# Nanobody variants against a Paenibacillus DUF1292 protein

The target is a DUF1292 domain-containing protein from Paenibacillus.

Target sequence: MADFSVENIVWTQVLRETFGESVELEDEDGRIEVYDIAAEFEVDGQGYAILVQPDRSAEEYEVLRIVKESDGSLKLATVDDDEEWENVSELYDELTFPEGDED

Starting nanobody sequence: EVQLVESGGGLVQPGRSLTLSCAASGFAIYGKSLGWYRQAPGKQRELVAAIQRRIKVYADSVKGRFTISRDNAKNSIYLQMNSLRPEDTALYYCALADGEYLGLSADDYKYWGQGTQVTVSS

Here is the predicted structure of the unmutated complex.
């Protein structure tokens, strides 16, 4: 399991270099949604992309895993594991709102 | 036996549309990474669009104009090409990856169709 800490992030641009600033995902109703790539990073050797829609809340994002093979090739997958998704979302929340101090 | 058969290519004027089809046989396409690649004369084969499960990706040059889709019941994928330009002229290939993830490079794709020619000329 990766160490999901802000200090362990390596920023990347592997999807954006190949596909530009957006990807498409199919929702549960079979509708196709266009997502902007808000962030790409590796944490402890595991790659992720954060996908957002400009007309939606910043809290309504999707996560893709960027899989790096031993030969250096890259692949994409959905993050289906709830614990992994929660860890990545918590990390992204820290990146988006790093000073969560309450008055 | 794994087979991919493309169809739908042709000669069209700039600004027009074409729909390419790729019928797969010998395997079920659900969960597989499938893509459309194209190769213009003297150029390397380049990714146009790929699909796997919920994920669709497009080359930047075709975003907003091309749409990849999948019909599991017909075991086929499609490429809707709108607003065609002369630079879209190429031999278009359907391809299947030998893995469970969406492949991002041509080397991830092991099975290829014979291709269907698209020519955009005034």
């Amino acid at each position: 399991m990766a160490d999901f800490s802000v200090e362990n992030i390596v920023w990347t641009q592997v999807l954006r270099e190949t596909f530009g600033e957006s990807v498409e995902l199919e929702d549960e109703d079979g509708r196709i949604e266009v997502y902007d790539i808000a962030a790409e990073f590796e944490v402890d050797g595991q790659g992720y992309a954060i996908l957002v829609q400009p007309d939606r809340s910043a809290e309504e994002y999707e996560v893709l895993r960027i899989v790096k093979e031993s030969d250096g090739s890259l692949k994409l997958a959905t993050v289906d594991d709830d614990e992994e998704w929660e860890n990545v979302s918590e990390l992204y929340d820290e990146l988006t709102f790093p000073e969560g101090d309450e008055d | 036996e794994v087979q991919l058969v493309e169809s739908g290519g042709g000669l069209v004027q700039p600004g027009r549309s074409l729909t390419l089809s790729c019928a797969a046989s010998g395997f079920a396409i659900y969960g597989k990474s499938l893509g459309w690649y194209r190769q213009a004369p003297g150029k390397q084969r380049e990714l146009v669009a790929a699909i796997q499960r919920r994920i669709k990706v497009y080359a930047d040059s075709v975003k907003g104009r091309f749409t990849i889709s999948r019909d599991n019941a017909k075991n086929s994928i499609y490429l809707q090409m709108n607003s065609l330009r002369p630079e879209d002229t190429a031999l278009y290939y359907c391809a299947l990856a030998d893995g469970e993830y969406l492949g991002l490079s041509a080397d991830d794709y092991k099975y290829w169709g014979q291709g269907t020619q698209v020519t955009v000329s005034s």

Every structure and binding outcome here is computed rather than measured.

## 1. R54T and I55M

Both mutations lie in the binder's CDR2. R54 makes a backbone hydrogen bond with target E26 and a salt bridge with target E62, while I55 rests against target L25, L64, L76, A77 and T78.

The predicted result is impaired binding, so the starting sequence remains the working design. The variant cannot be placed reliably on the target. The lost charge or a poorer fit of flexible methionine could be responsible.

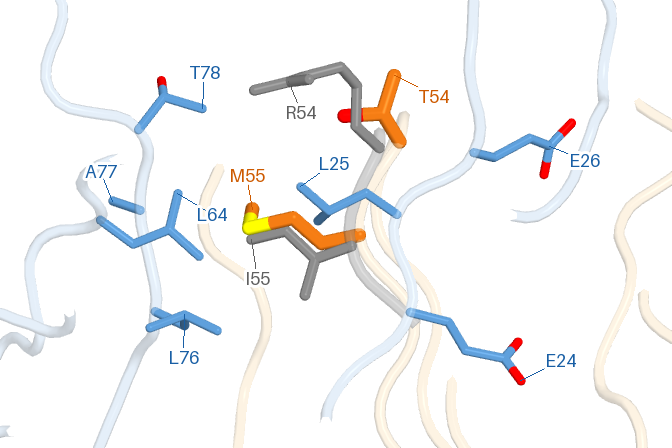
R54T and I55M near target E26, L64 and L76, with old side chains gray, new ones orange and target residues blue. Here and below, any dashes link polar atoms that lie close in one sampled model; the description keeps to bonds found in a majority of the models.

## 2. R54H and L104V

Histidine replaces binder R54, the partner of target E26 and E62. In CDR3, valine replaces L104, which touches target F19, L74, K75 and L76.

This is probably a worse binder, according to the prediction, and it is set aside. Its binding geometry is uncertain. Valine has less reach than leucine and histidine is mostly uncharged, so either may weaken a contact.

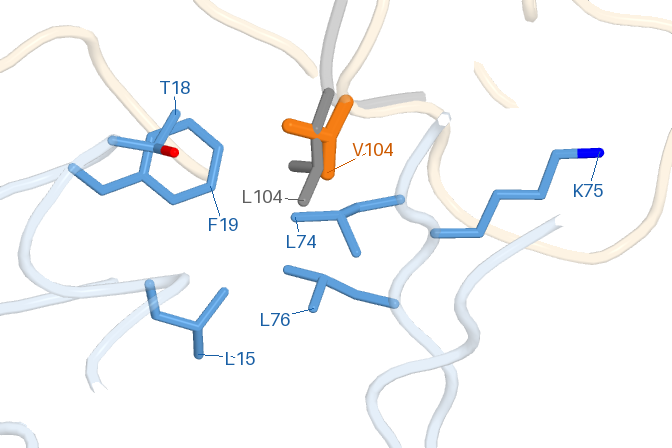
L104V beside target F19, L74, K75 and L76.

## 3. Y58P and L102W

Y58 in CDR2 lies against target E24 and hydrogen-bonds to it. L102 in CDR3 touches target L76 and pairs with its backbone.

The variant's predicted affinity sinks far below that of the working design, and no dependable complex emerges. Proline may distort the CDR2 strand, or tryptophan may crowd the CDR3 pairing. Neither is kept.

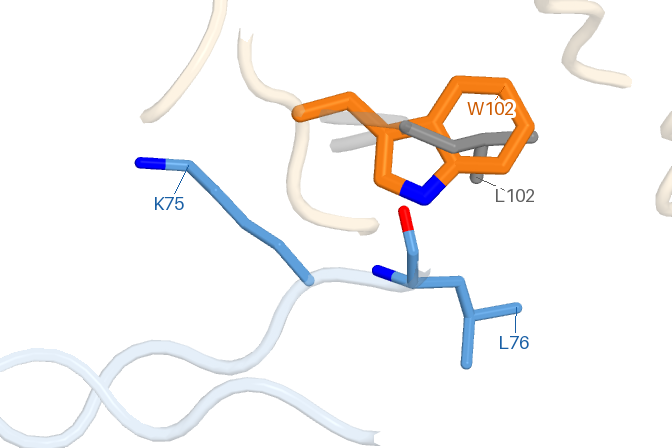
L102W overlaid on the earlier design's pose, with target K75 and L76.

## 4. G103N

G103 in CDR3 only grazes target K75.

The asparagine form is predicted to perform better than the working design and takes its place. N103 hydrogen-bonds to target K75, and binder S105 meets target S73, although binder L104 and D108 lose their close fit against that lysine. The new bond may help, as may a loop made less flexible by removing glycine.

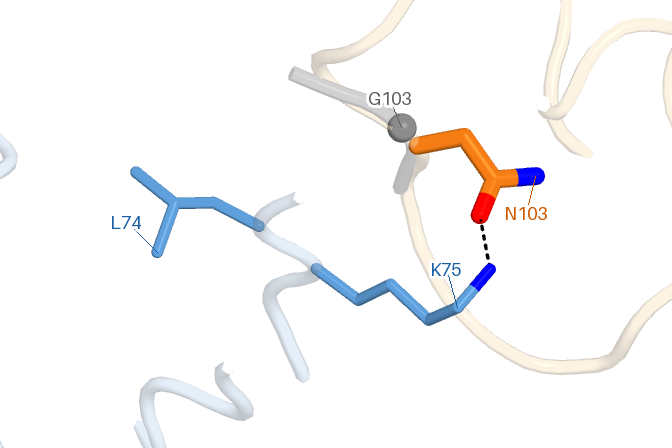
G103N next to target L74 and K75.

## 5. Y101W

Y101 in CDR3 lies across target strand residues V67, K75 and A77.

Tryptophan is expected to make the nanobody bind worse, so tyrosine stays. The larger ring keeps those neighbors and also reaches target R65 and L76, but binder D108 loses its salt bridge to target K75. Accommodating the ring may cost more than the added contact returns.

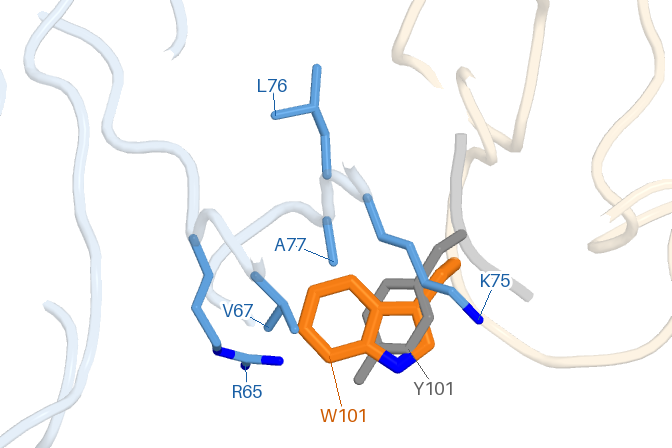
Y101W among target R65, V67, K75, L76 and A77.

## 6. Y101R

Arginine replaces the same binder tyrosine over target V67, K75 and A77.

What follows is a large predicted loss of binding, and the mutation is dropped. R101 still touches target V67 and K75, but leaves A77 and sits near the positive charge of target R65. Repulsion probably compounds the loss of the aromatic face.

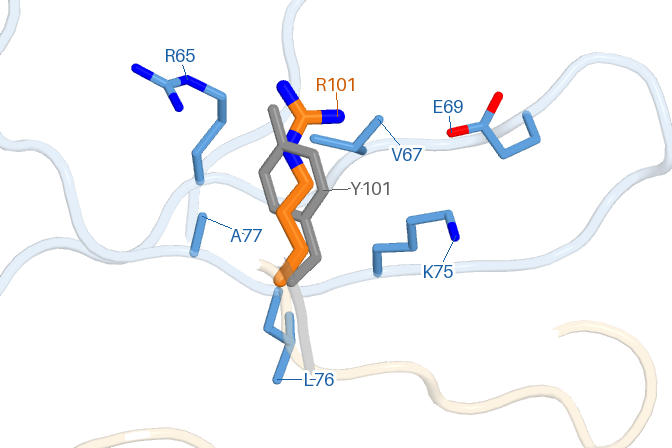
Y101R with target R65, V67, K75 and A77.

## 7. R54I and L104F

In the working design, R54 pairs with the backbone of target E26, touches target T78 and forms a salt bridge with target E62. L104 contacts target F19, L74 and L76, with a backbone bond to L74.

The prediction marks this as a better binder, and both mutations carry forward. I54 keeps the backbone pairing but gives up the salt bridge, while binder R53 gains bonds to target T78 and D80. F104 adds target L15, T18 and K75, and binder S105 leaves target S73. Phenylalanine plausibly fills the hydrophobic space between the target's helix and strand more fully, though neither mutation can be credited alone.

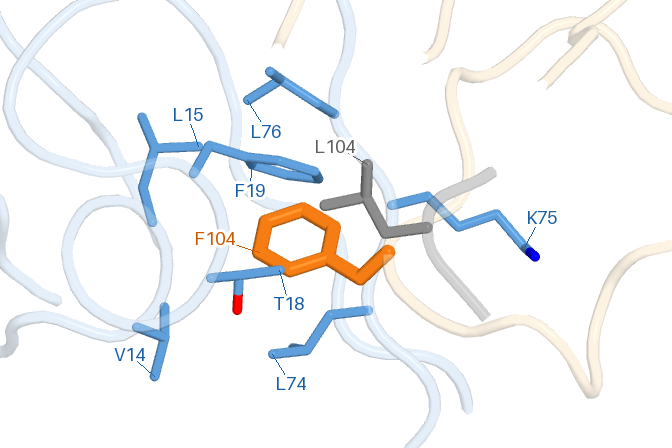
L104F amid target L15, T18, F19, L74 and L76.

## 8. I54Y and V57Y

Tyrosines replace two CDR2 residues: I54, against target E26 and T78, and V57, against target F19 and V23.

Computed affinity falls well below that of the working design, which is retained. No trustworthy arrangement is found. The rings may be too bulky for a segment running so close to the target's strand.

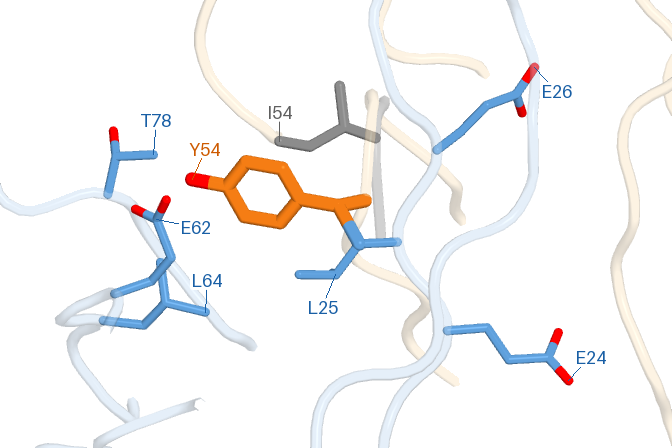
I54Y near target E26, E62 and T78.

## 9. Y101I

Isoleucine replaces the binder ring that covers target V67, K75 and A77.

This form performs far worse than the working design in the prediction and is discarded. Its contacts are unresolved, but the result suggests that hydrophobicity is not enough here: a short, branched chain may not span the surface as tyrosine does.

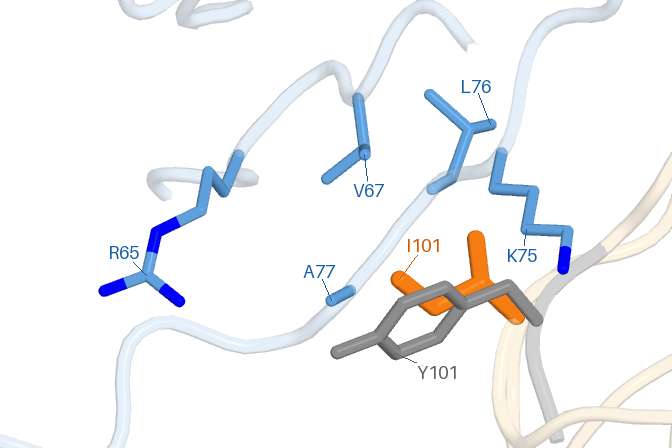
Y101I beside target V67, K75 and A77.

## 10. R53G

R53 in CDR2 reaches a target loop, hydrogen-bonding to T78 and forming a salt bridge with D80.

Glycine is predicted to make the nanobody bind much worse, with no well-defined complex, so arginine stays. Removing the side chain rules out its polar contacts and may also loosen the CDR2 turn.

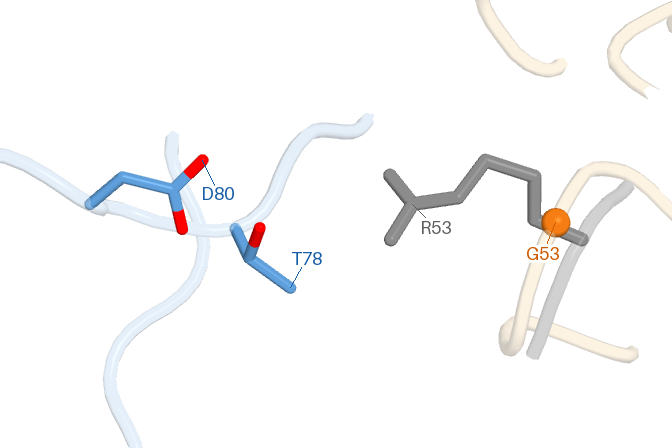
R53G with target T78 and D80.

## 11. Y101F and L102I

Binder Y101, over target V67, K75 and A77, loses its hydroxyl. Binder L102, which touches target F19 and L76 and pairs with the latter's backbone, becomes isoleucine.

The modelled consequence is severely impaired binding, and neither mutation is kept. With no reliable placement, the cause is open. The hydroxyl may matter, or branching nearer the backbone may disturb position 102.

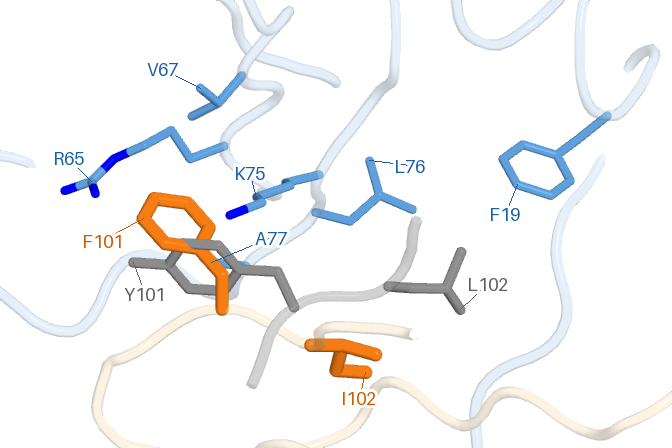
Y101F and L102I near target F19, V67, K75 and L76.

## 12. L102D and D108M

In CDR3, L102 sits against target F19 and L76. D108 forms a salt bridge with target K75 but also lies near the like charge of target D71.

This is expected to be a far worse binder and is set aside. The modelling settles on no clear complex. Aspartate would bring charge into a hydrophobic site, and methionine cannot keep the salt bridge, so both may contribute.

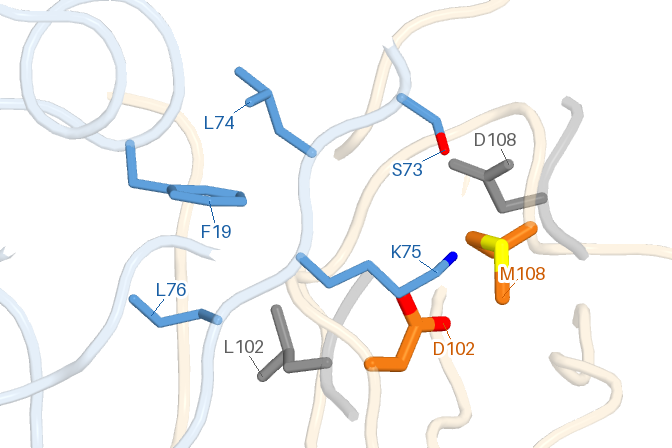
L102D and D108M overlaid on the earlier design's pose, with target F19, K75 and L76.

## 13. I55V and L102I

Binder I55 contacts target L25, L64, L76, A77 and T78, while binder L102 meets target F19 and L76.

Predicted affinity drops far below that of the working design, which stands, and the variant's orientation is uncertain. L102I also appears in variant 11, making it a suspect, but valine could equally leave a gap at position 55.

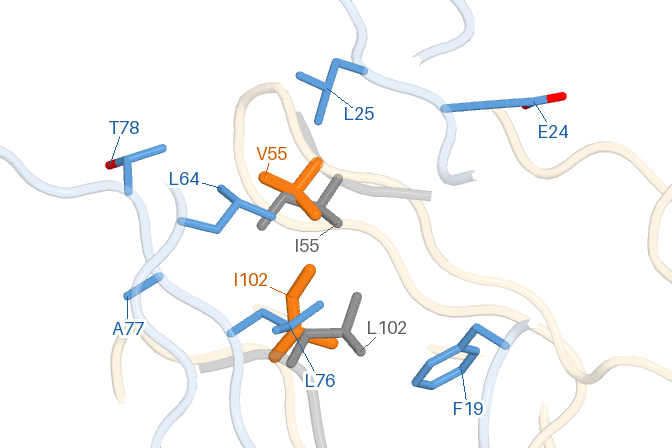
I55V and L102I among target F19, L25, L64 and L76.

## 14. N103W

N103 in CDR3 hydrogen-bonds to target K75.

The tryptophan form is computed to perform much worse than the working design and is dropped. No credible complex is available to explain this, though the large ring may be incompatible with the loop's bound shape.

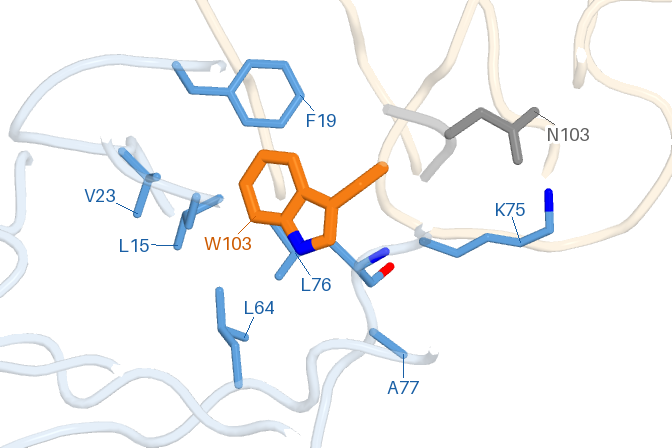
N103W overlaid on the earlier design's pose, with target F19, K75, L76 and A77.

## 15. I54V and Y58L

Both CDR2 side chains shrink. I54 touches target E26 and T78, and Y58 leans on target E24.

Together the mutations are predicted to make the nanobody bind far worse, and neither is kept. V54 holds the backbone bond to target E26 but loses T78, while L58 only brushes target F19 and E24. Binder K56 gains contact with target E24, and binder F104 loses target T18. Thinner coverage along the target's strand is a plausible cause.

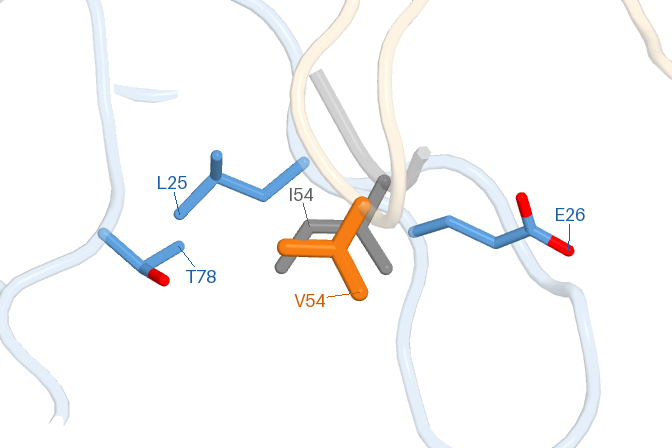
I54V next to target L25, E26 and T78.

## 16. K56I and N103L

K56 in CDR2 pairs with the backbone of target E24 and touches target I32. N103 in CDR3 hydrogen-bonds to target K75.

The predicted effect is enhanced binding, and this becomes the working design. I56 keeps the old contacts and fits more closely against target E24, while L103 lies along target K75. Binder framework residue R70 gains a salt bridge to target E26, as binder D108 loses its own to target K75. Isoleucine's preference for strands may help, as may leucine's nonpolar contact, but their effects are not separated.

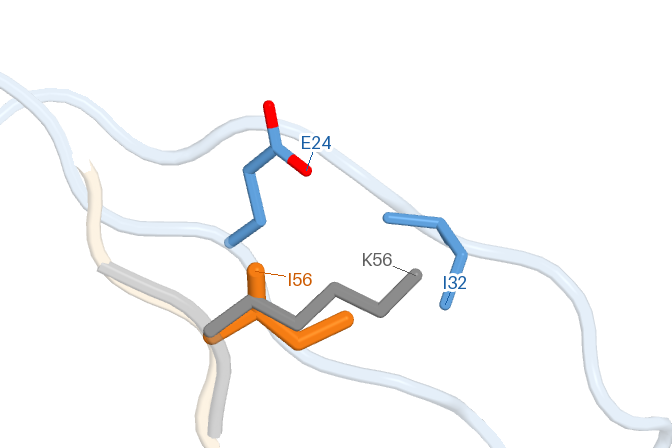
K56I beside target E24 and I32.

## 17. I54Q and F104Y

Binder I54 meets target E26 and T78. Binder F104 nestles among target L15, T18, F19, L74, K75 and L76, with a backbone bond to L74.

The prediction points to a much worse binder, which is set aside. Q54 keeps the old contacts, but binder R53 loses its bonds to target T78 and D80. Y104 picks up target S73 while losing L15, K75, L76 and the backbone bond. Its hydroxyl may be unwelcome in the hydrophobic pocket, though the CDR2 losses could matter too.

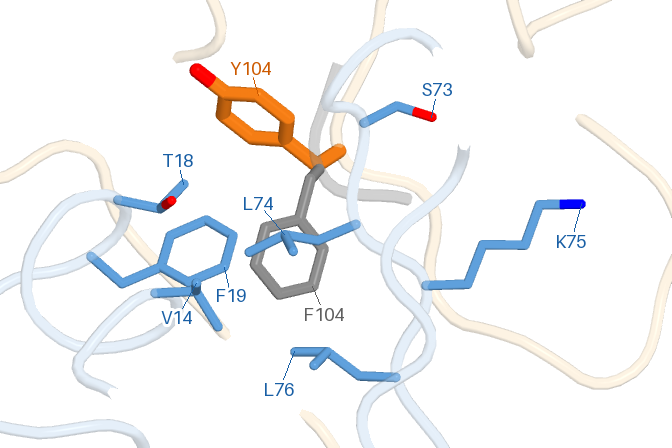
F104Y with target T18, F19, S73 and L74.

## 18. Y101R

Arginine is tried in the current working design, where Y101 still covers target V67, K75 and A77.

Predicted affinity again sinks far below that of the working design, so tyrosine stays. This time the complex is poorly defined. The repulsion from target R65 suggested by variant 6 remains a likely factor.

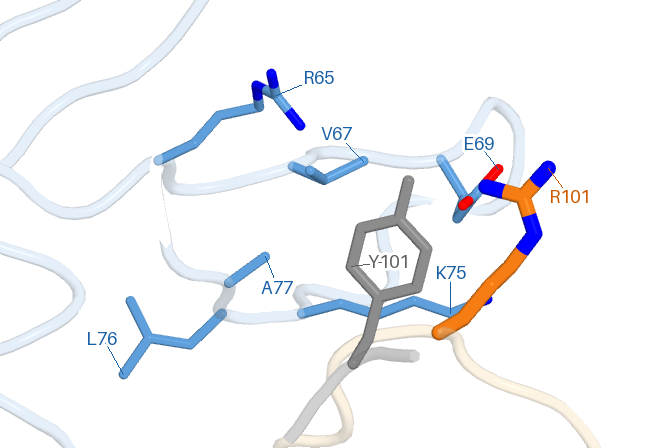
Y101R overlaid on the earlier design's pose, with target R65, V67, K75 and A77.

## 19. L103P

L103 in CDR3 rests against target K75, between binder residues that pair with the target's backbone.

The proline form is predicted to perform better than the working design and replaces it. P103 retains the contact, binder F104 now reaches target I66, and binder D108 settles against target K75. Proline may hold the loop in a shape that suits its neighbors.

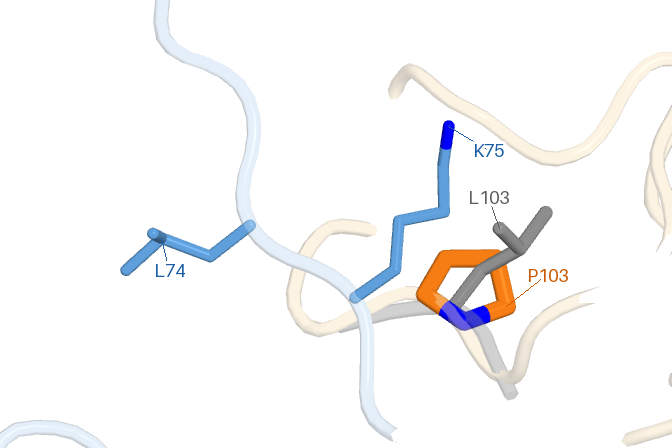
L103P next to target L74 and K75.

## The resulting design

Variant 19 ranks best overall, with predicted binding far better than the start. It carries R54I, K56I, G103P and L104F.

Final sequence: EVQLVESGGGLVQPGRSLTLSCAASGFAIYGKSLGWYRQAPGKQRELVAAIQRIIIVYADSVKGRFTISRDNAKNSIYLQMNSLRPEDTALYYCALADGEYLPFSADDYKYWGQGTQVTVSS

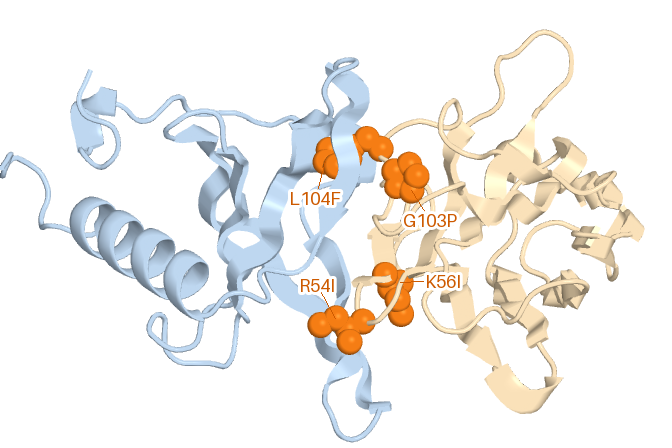
The final complex, with the target pale blue, the binder pale orange and side chains that differ from the start as orange spheres.

## What this target wants from a binder

The predictions favor backbone pairing with the target's strands, supported by closely fitted hydrophobic side chains. In CDR2, binder positions 54 and 56 pair with target E26 and E24. The best design has isoleucine at both, though each arrives alongside another mutation. Binder I55 and V57 cover nonpolar surface, and Y58 lies against target E24. Arginine is favored at binder position 53, facing target T78 and D80.

In CDR3, binder positions 102 and 104 pair with target L76 and L74. The favored loop has tyrosine at 101, leucine at 102, proline at 103, and phenylalanine at 104 reaching toward target L15, F19 and I66.

Single mutations argue against glycine at binder position 53, tryptophan at 103, and arginine, isoleucine or tryptophan at 101. Paired mutations suggest, less firmly, avoiding valine or tyrosine at 104, extra bulk at 57, and replacements for I55, Y58 or L102. More contact does not always improve predicted binding, and a polar bond can be given up when the surrounding fit appears to improve.